Antibody variants against a molybdopterin synthase sulfur carrier subunit

Our target was the molybdopterin synthase sulfur carrier subunit from Actinomycetota: MPTILLFASAREAAGRAADMIPGSTLGEVLDEARLRFGGEFARVLAASRVWINGEMLHGDVDGIPCRAGDEIAVLPPISGG

The starting antibody Fv, numbered sequentially along each chain, was: VH: QVQLQESGPGLVKPSETLSLTCTVSGFIIGKHHWHWVRQAPGKGLEWLGVISSSLRTQYNTPFTSRLTISVDTSKNQFSLKLSSVTAADTAVYYCARSSFGAFEHWGQGTLVTVSS VL: EIVLTQSPDFQSVTPKEKVTITCRASQSAYNLLHWYQQKPDQSPKLLIKHVSQSMSGIPSRFSGSGSGTDFTLTINSLEAEDAATYYCQQGLDHPWTFGQGTKLEIK

Predicted starting complex, target first:
């Protein structure tokens, strides 16, 4: 299973800094995370940048395959500037 | 390549249980997110619920007491059961697969009429 | 629950004209706002996901724009085969919801 790494307000909304979440693609992993962690997390995620294995993602990323050992980082915007 | 097909009785009596099956090809069912959506004749689309790859479910509020969505991995199918139906449940029922909030694949739809 | 309100409900349109359909969300849907086309007796077809990302095989005359609570589907030069009902849908929060639909007919 991929590992999701949750920072700042994403960690606060999920109540944890990391989790193992099943999914064959990034979009499915993120859908599973929203289902697991609830609506506050879903809103934080929607405003966040997503990285996989240290690379920031752009464009249509939800079809990107996910494998065991992949690390997905959720990085919310920095509030206050 | 990917196909979703609804099946089940087209006519259900009031107070009974509406039961539908979606047969999936082109995906392994236990690896994806599956939904039921319905459309009453001449009306818009209504989301009913989801079952995730981890077998978590979420149902739309009006259906929480009546709706069950389940998976049969051996047949590569998922199903809907809606209990205590009335004429208001008459609709075309669609199964669908989602990714990142969008419904990328849809079944053909099946009309279920609730009538005595 | 995020309510999506489309405008107009119905529009009769001359071929080759530009058509604009709006979708307003009761609270921000961020970029998880999608557009579907449904022709009579057919299942919905995803046209555009994530506000502006066209699906493979969708004609270039279809485009989406917007952010937050205000979103637009544009058909730049309407063709006869575009007569259909169009729906917006949000996939941010459960329950996922659809707009009430916009029916386009050809004059």
């Amino acid at each position: 299973m991929p590992t999701i790494l949750l920072f700042a307000s994403a960690r606060e909304a999920a109540g944890r800094a990391a989790d193992m979440i099943p999914g064959s693609t990034l979009g499915e992993v993120l859908d599973e995370a929203r289902l697991r962690f609830g609506g506050e997390f879903a809103r934080v995620l929607a405003a966040s940048r997503v990285w996989i294995n240290g690379e920031m993602l752009h464009g249509d990323v939800d079809g990107i395959p996910c494998r065991a050992g992949d690390e997905i980082a959720v990085l919310p915007p920095i509030s206050g500037g | 390549q990917v196909q979703l097909q609804e099946s089940g009785p087209g006519l259900v009596k009031p107070s009974e249980t509406l039961s539908l099956t979606c047969t999936v090809s082109g995906f392994i069912i236990g690896k994806h997110h599956w939904h039921w959506v319905r459309q009453a004749p001449g009306k818009g689309l209504e989301w009913l619920g989801v079952i995730s790859s981890s077998l978590r479910t979420q149902y739309n509020t009006p259906f929480t007491s009546r709706l069950t969505i389940s998976v049969d991995t051996s047949k590569n199918q998922f199903s809907l059961k809606l209990s205590s139906v009335t004429a208001a449940d008459t609709a075309v029922y669609y199964c669908a697969r989602s990714s990142f909030g969008a419904f990328e694949h849809w079944g053909q739809g099946t009309l279920v009429t609730v009538s005595s | 629950e995020i309510v999506l309100t489309q405008s107009p409900d119905f529009q009769s349109v001359t071929p080759k004209e530009k058509v604009t359909i709006t979708c307003r969300a009761s609270q921000s849907a961020y970029n998880l706002l999608h557009w579907y086309q449904q022709k009579p007796d057919q299942s919905p077809k995803l046209l555009i996901k994530h506000v502006s990302q066209s699906m493979s095989g969708i004609p270039s005359r279809f485009s989406g724009s917007g952010s937050g609570t205000d979103f637009t589907l544009t058909i730049n030069s309407l063709e006869a085969e575009d007569a259909a009902t169009y729906y917006c849908q949000q996939g941010l929060d459960h329950p996922w919801t659809f707009g009430q639909g916009t029916k386009l007919e050809i004059k």

The structures and binding effects that follow may be plausible, but all were computed and none measured.

We began with heavy Gly101Lys, and predicted binding dropped sharply. This CDR-H3 glycine had made a backbone hydrogen bond to target Asp31. The variant could not be placed reliably on the target, so we could only infer that the loop had little room here for a long side chain.

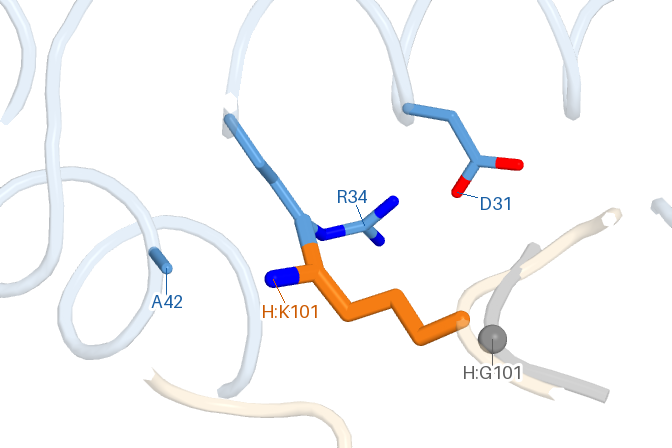
Heavy Gly101Lys, with the old residue in gray, the new in orange, and target Asp31, Arg34 and Ala42 in blue. Only one of the repeated predictions is pictured each time, with dashes for its possible hydrogen bonds; the text follows the consensus of the predictions, so the two can differ.

Heavy Ser54Asn came with a predicted loss of affinity. In CDR-H2, serine had hydrogen-bonded to target Glu32, whereas asparagine rested against target Pro22. The short hydroxyl side chain was probably better positioned to meet the carboxylate.

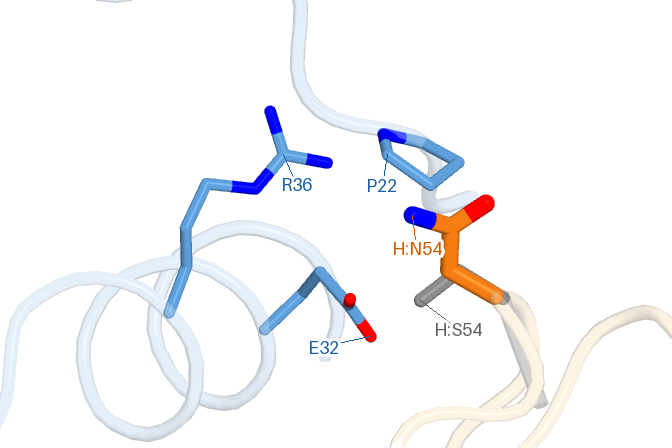
Heavy Ser54Asn beside target Pro22, Glu32 and Arg36.

With heavy Arg56Asp and light Leu92Asp, the modelled grip was far looser. The arginine had formed a salt bridge with target Glu32, and the leucine had lain against target Ala42 and Arg43. No dependable pose emerged. Charge repulsion at the first site or lost nonpolar contact at the second could have been responsible.

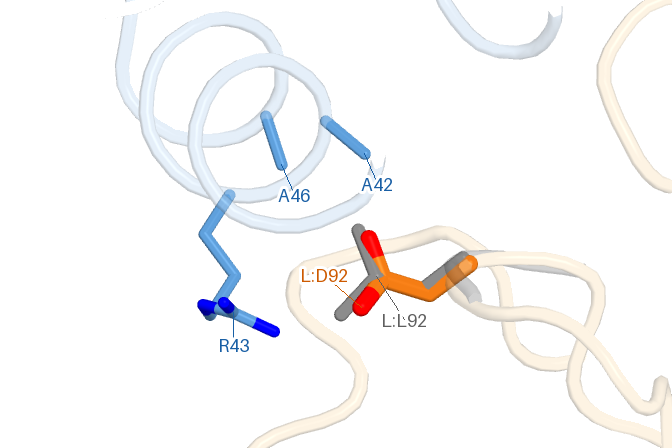
Light Leu92Asp, overlaid on the earlier pose, with target Ala42, Arg43 and Ala46.

Heavy Val50Met with heavy Ser54Tyr seemed to hurt predicted binding badly. The valine had made no consistent target contact, while the serine had bonded to target Glu32. Two larger side chains may have crowded CDR-H2, but the complex was too uncertain to tell.

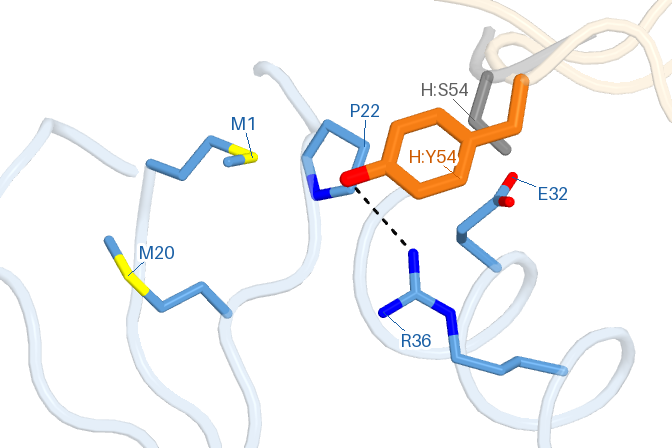
Heavy Ser54Tyr near target Met20, Pro22, Glu32 and Arg36.

Next came heavy Ser99Asn, and computed binding rose greatly. The CDR-H3 serine had only grazed the target. Asparagine hydrogen-bonded to target Thr25 and the backbones of target Glu28 and Asp62, suggesting that its longer amide reached partners serine could not. Nearby, heavy His33 traded a bond to target Glu32 for one to the Glu28 backbone. This variant became the working design.

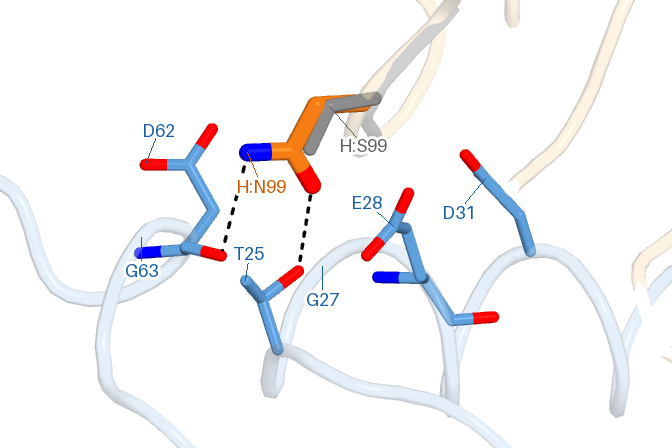
Heavy Ser99Asn among target Thr25, Gly27, Glu28, Asp31 and Asp62.

Heavy Ser52Tyr with light Leu32Arg brought a large predicted affinity loss. The serine had been another hydrogen-bond partner of target Glu32, and the leucine had touched target Ala46. With no trustworthy structure, I could not tell whether bulk in CDR-H2 or charge in CDR-L1 mattered more.

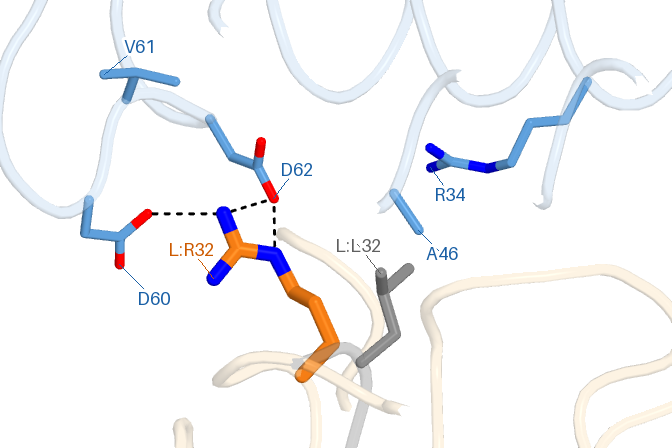
Light Leu32Arg with target Arg34, Ala46, Asp60 and Asp62.

The light His94Lys variant's predicted grip was about as tight as before. Histidine in CDR-L3 had leaned on target Leu35, which lysine hardly reached. Heavy Gln58 picked up contact with that leucine, perhaps compensating. The working design kept histidine.

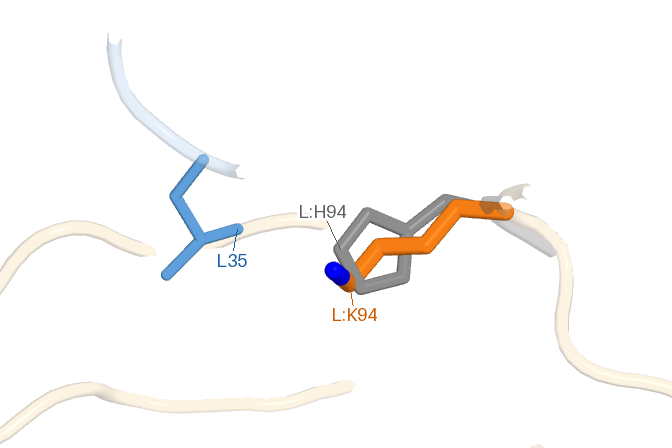
Light His94Lys beside target Leu35.

Light Tyr30Arg with light Asn31His appeared very harmful to modelled binding. In CDR-L1, the tyrosine had covered Arg43, Ala46 and Ala47 on a target helix, while the asparagine had only brushed that Ala46. The variant had no reliable pose, though replacing a ring with a positive charge beside target Arg43 was a plausible problem.

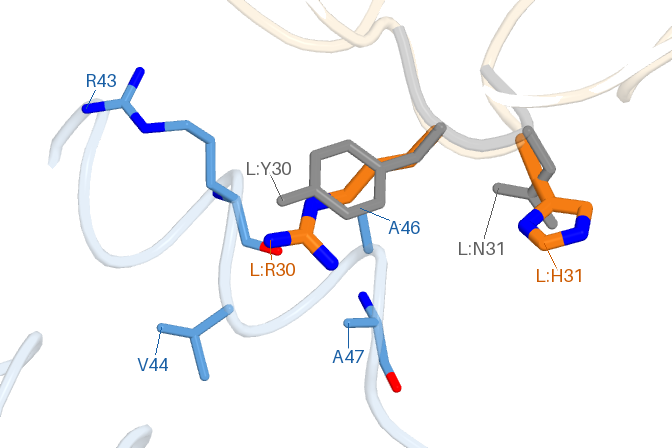
Light Tyr30Arg and Asn31His, overlaid on the earlier pose, with target Arg43, Ala46 and Ala47.

When heavy His33Ile and light Leu32Ile were tried, predicted binding held roughly steady. Heavy Ile33 lost histidine's bond to the target Glu28 backbone but still sat against target Glu28 and Asp31. Light Ile32 gave up target Ala46, and heavy Arg56 lost its salt bridge. A new contact between light Trp96 and target Asp31 did not obviously explain why these losses cost so little. Neither mutation was kept.

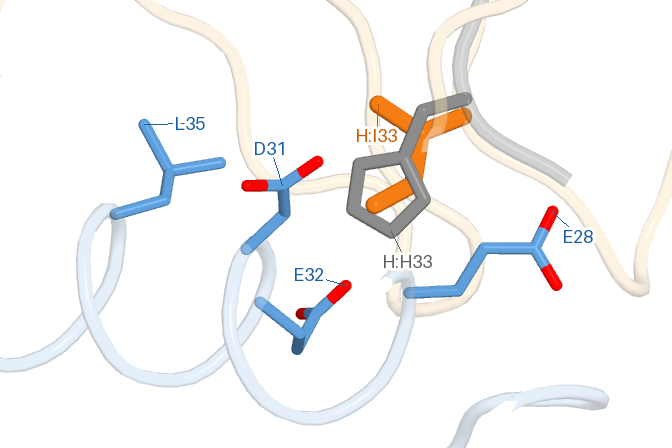
Heavy His33Ile with target Glu28, Asp31, Glu32 and Leu35.

For heavy His32Tyr, the prediction was a steep loss of affinity. Both rings lay against target Glu28, but only histidine hydrogen-bonded to it. Its CDR-H1 neighbours changed too: heavy Lys31 lost a backbone bond to target Ser24, and heavy His33 left target Glu28 and bonded to target Glu32. The larger ring may have unsettled the loop.

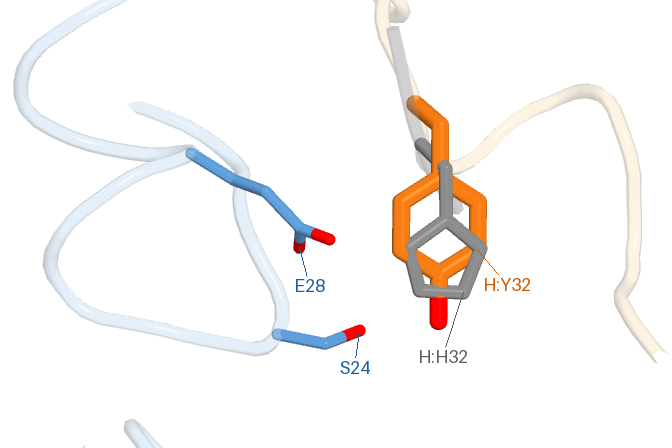
Heavy His32Tyr beside target Ser24 and Glu28.

With heavy Ser53Pro and heavy Phe100His, the computed grip tightened. Proline exchanged serine's bond to target Glu32 for contact with target Pro22, while the heavy Ser54 backbone took up a bond to that glutamate. In CDR-H3, histidine lost phenylalanine's contact with target Arg34 but kept the rest and added a hydrogen bond to target Asp62. Either a stiffer CDR-H2 or a polar ring beside an acid might have helped, despite the loss of the heavy Arg56 salt bridge. Both mutations entered the working design.

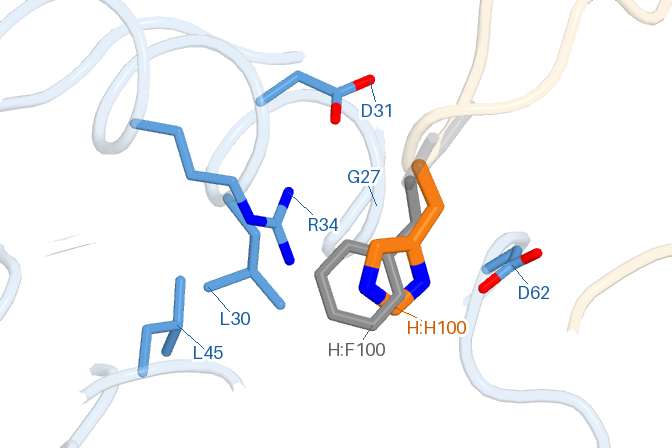
Heavy Phe100His among target Gly27, Leu30, Asp31, Arg34 and Asp62.

Heavy Ser54Ile with light Tyr30Lys looked much worse for predicted binding. Isoleucine touched target Pro22 and Glu32 but made none of serine's hydrogen bonds. Lysine retained only Ala46 from the target patch that tyrosine had covered. Either loss could have contributed.

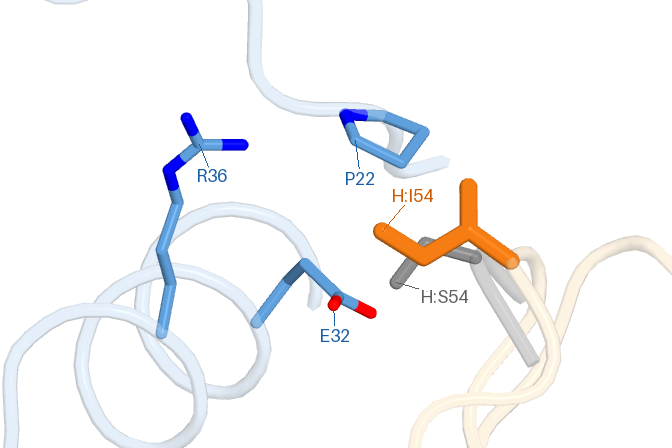
Heavy Ser54Ile near target Pro22, Glu32 and Arg36.

Then came heavy Pro53Gly with heavy Ser98Asn, and modelled binding fell a long way. Glycine lost proline's contact with target Pro22, and the heavy Ser54 backbone bond to target Glu32 disappeared. Asparagine bonded to target Asp31, which serine had only skimmed, but that may not have offset a more flexible CDR-H2.

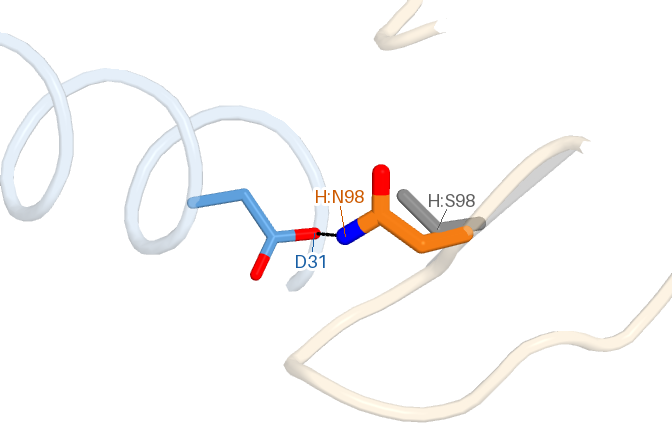
Heavy Ser98Asn beside target Asp31.

Heavy Asn99His with light Leu92Glu carried a large expected affinity loss. The asparagine had bonded to the target Glu28 backbone, and the leucine had rested on target Ala42 and Arg43. No convincing complex resulted, so I could not separate the effect of a bulkier ring from that of a new charge.

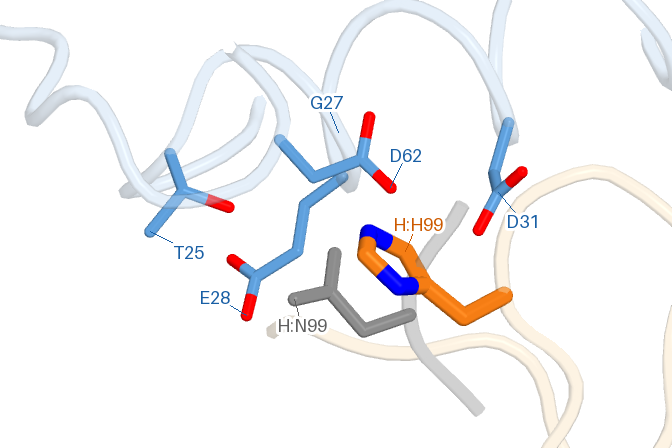
Heavy Asn99His with target Thr25, Gly27, Glu28, Asp31 and Asp62.

The heavy Glu104Tyr variant was predicted to grip more tightly. This CDR-H3 glutamate had put a negative charge close to target Asp62. Tyrosine instead lay against that aspartate and hydrogen-bonded to it, probably turning repulsion into attraction. Heavy Asn99 also settled against target Gly27 and Asp62. The mutation joined the working design.

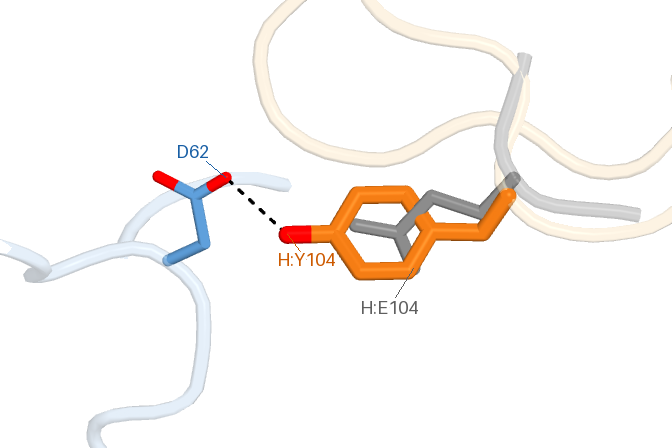
Heavy Glu104Tyr beside target Asp62.

Light Tyr30Phe seemed about neutral for predicted binding. Phenylalanine covered target Arg43, Ala46 and Ala47 just as tyrosine had, suggesting that the ring mattered more than its hydroxyl. The working design retained tyrosine.

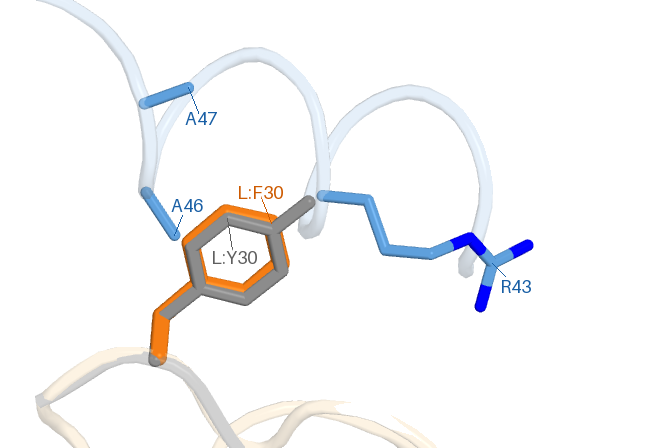
Light Tyr30Phe with target Arg43, Ala46 and Ala47.

The best design overall carried heavy Ser53Pro, Ser99Asn, Phe100His and Glu104Tyr. Its interface was modelled with confidence, and it was predicted to bind far better than the start. Its sequence was: VH: QVQLQESGPGLVKPSETLSLTCTVSGFIIGKHHWHWVRQAPGKGLEWLGVISPSLRTQYNTPFTSRLTISVDTSKNQFSLKLSSVTAADTAVYYCARSNHGAFYHWGQGTLVTVSS VL: EIVLTQSPDFQSVTPKEKVTITCRASQSAYNLLHWYQQKPDQSPKLLIKHVSQSMSGIPSRFSGSGSGTDFTLTINSLEAEDAATYYCQQGLDHPWTFGQGTKLEIK

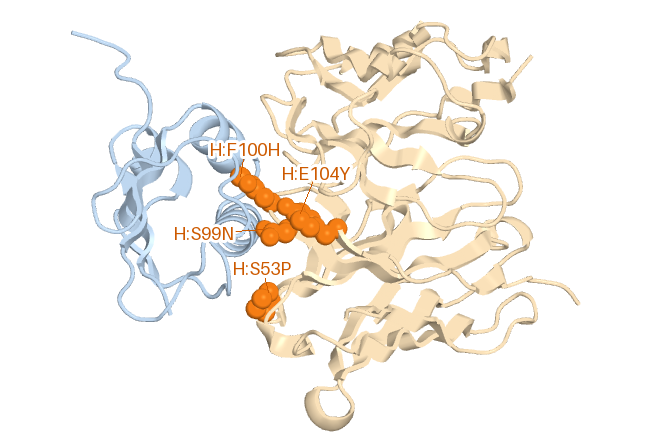
The whole final complex, with the target pale blue, the antibody pale orange and the side chains that differ from the start as orange spheres.

So what did this target want from a binder? The predictions favored hydrogen-bond donors and positive charges fitted closely around its acidic residues. Target Glu28 was held by heavy His32, Arg97 and Asn99, and target Asp31 by the backbones of heavy His100 and Gly101. Target Glu32 took the small hydroxyl side chains of heavy Ser52 and Ser54, on either side of Pro53. Target Asp62 met heavy Asn99, His100 and Tyr104, along with light Lys49 and His50. The clearest evidence for gains was for the amide at heavy 99 and tyrosine in place of an acid at heavy 104, since heavy Pro53 and His100 arrived together.

Around target Arg43, the favored designs kept an aromatic ring at light 30, leucine at light 92 and a salt-bridging aspartate at light 93. Heavy 33 and light 94 tolerated the replacements tried. The predictions argued against lysine at heavy 101, tyrosine at heavy 32 and larger side chains at heavy 54. They also cautioned against charges at light 30, 32 and 92, although those were only ever tried alongside another mutation.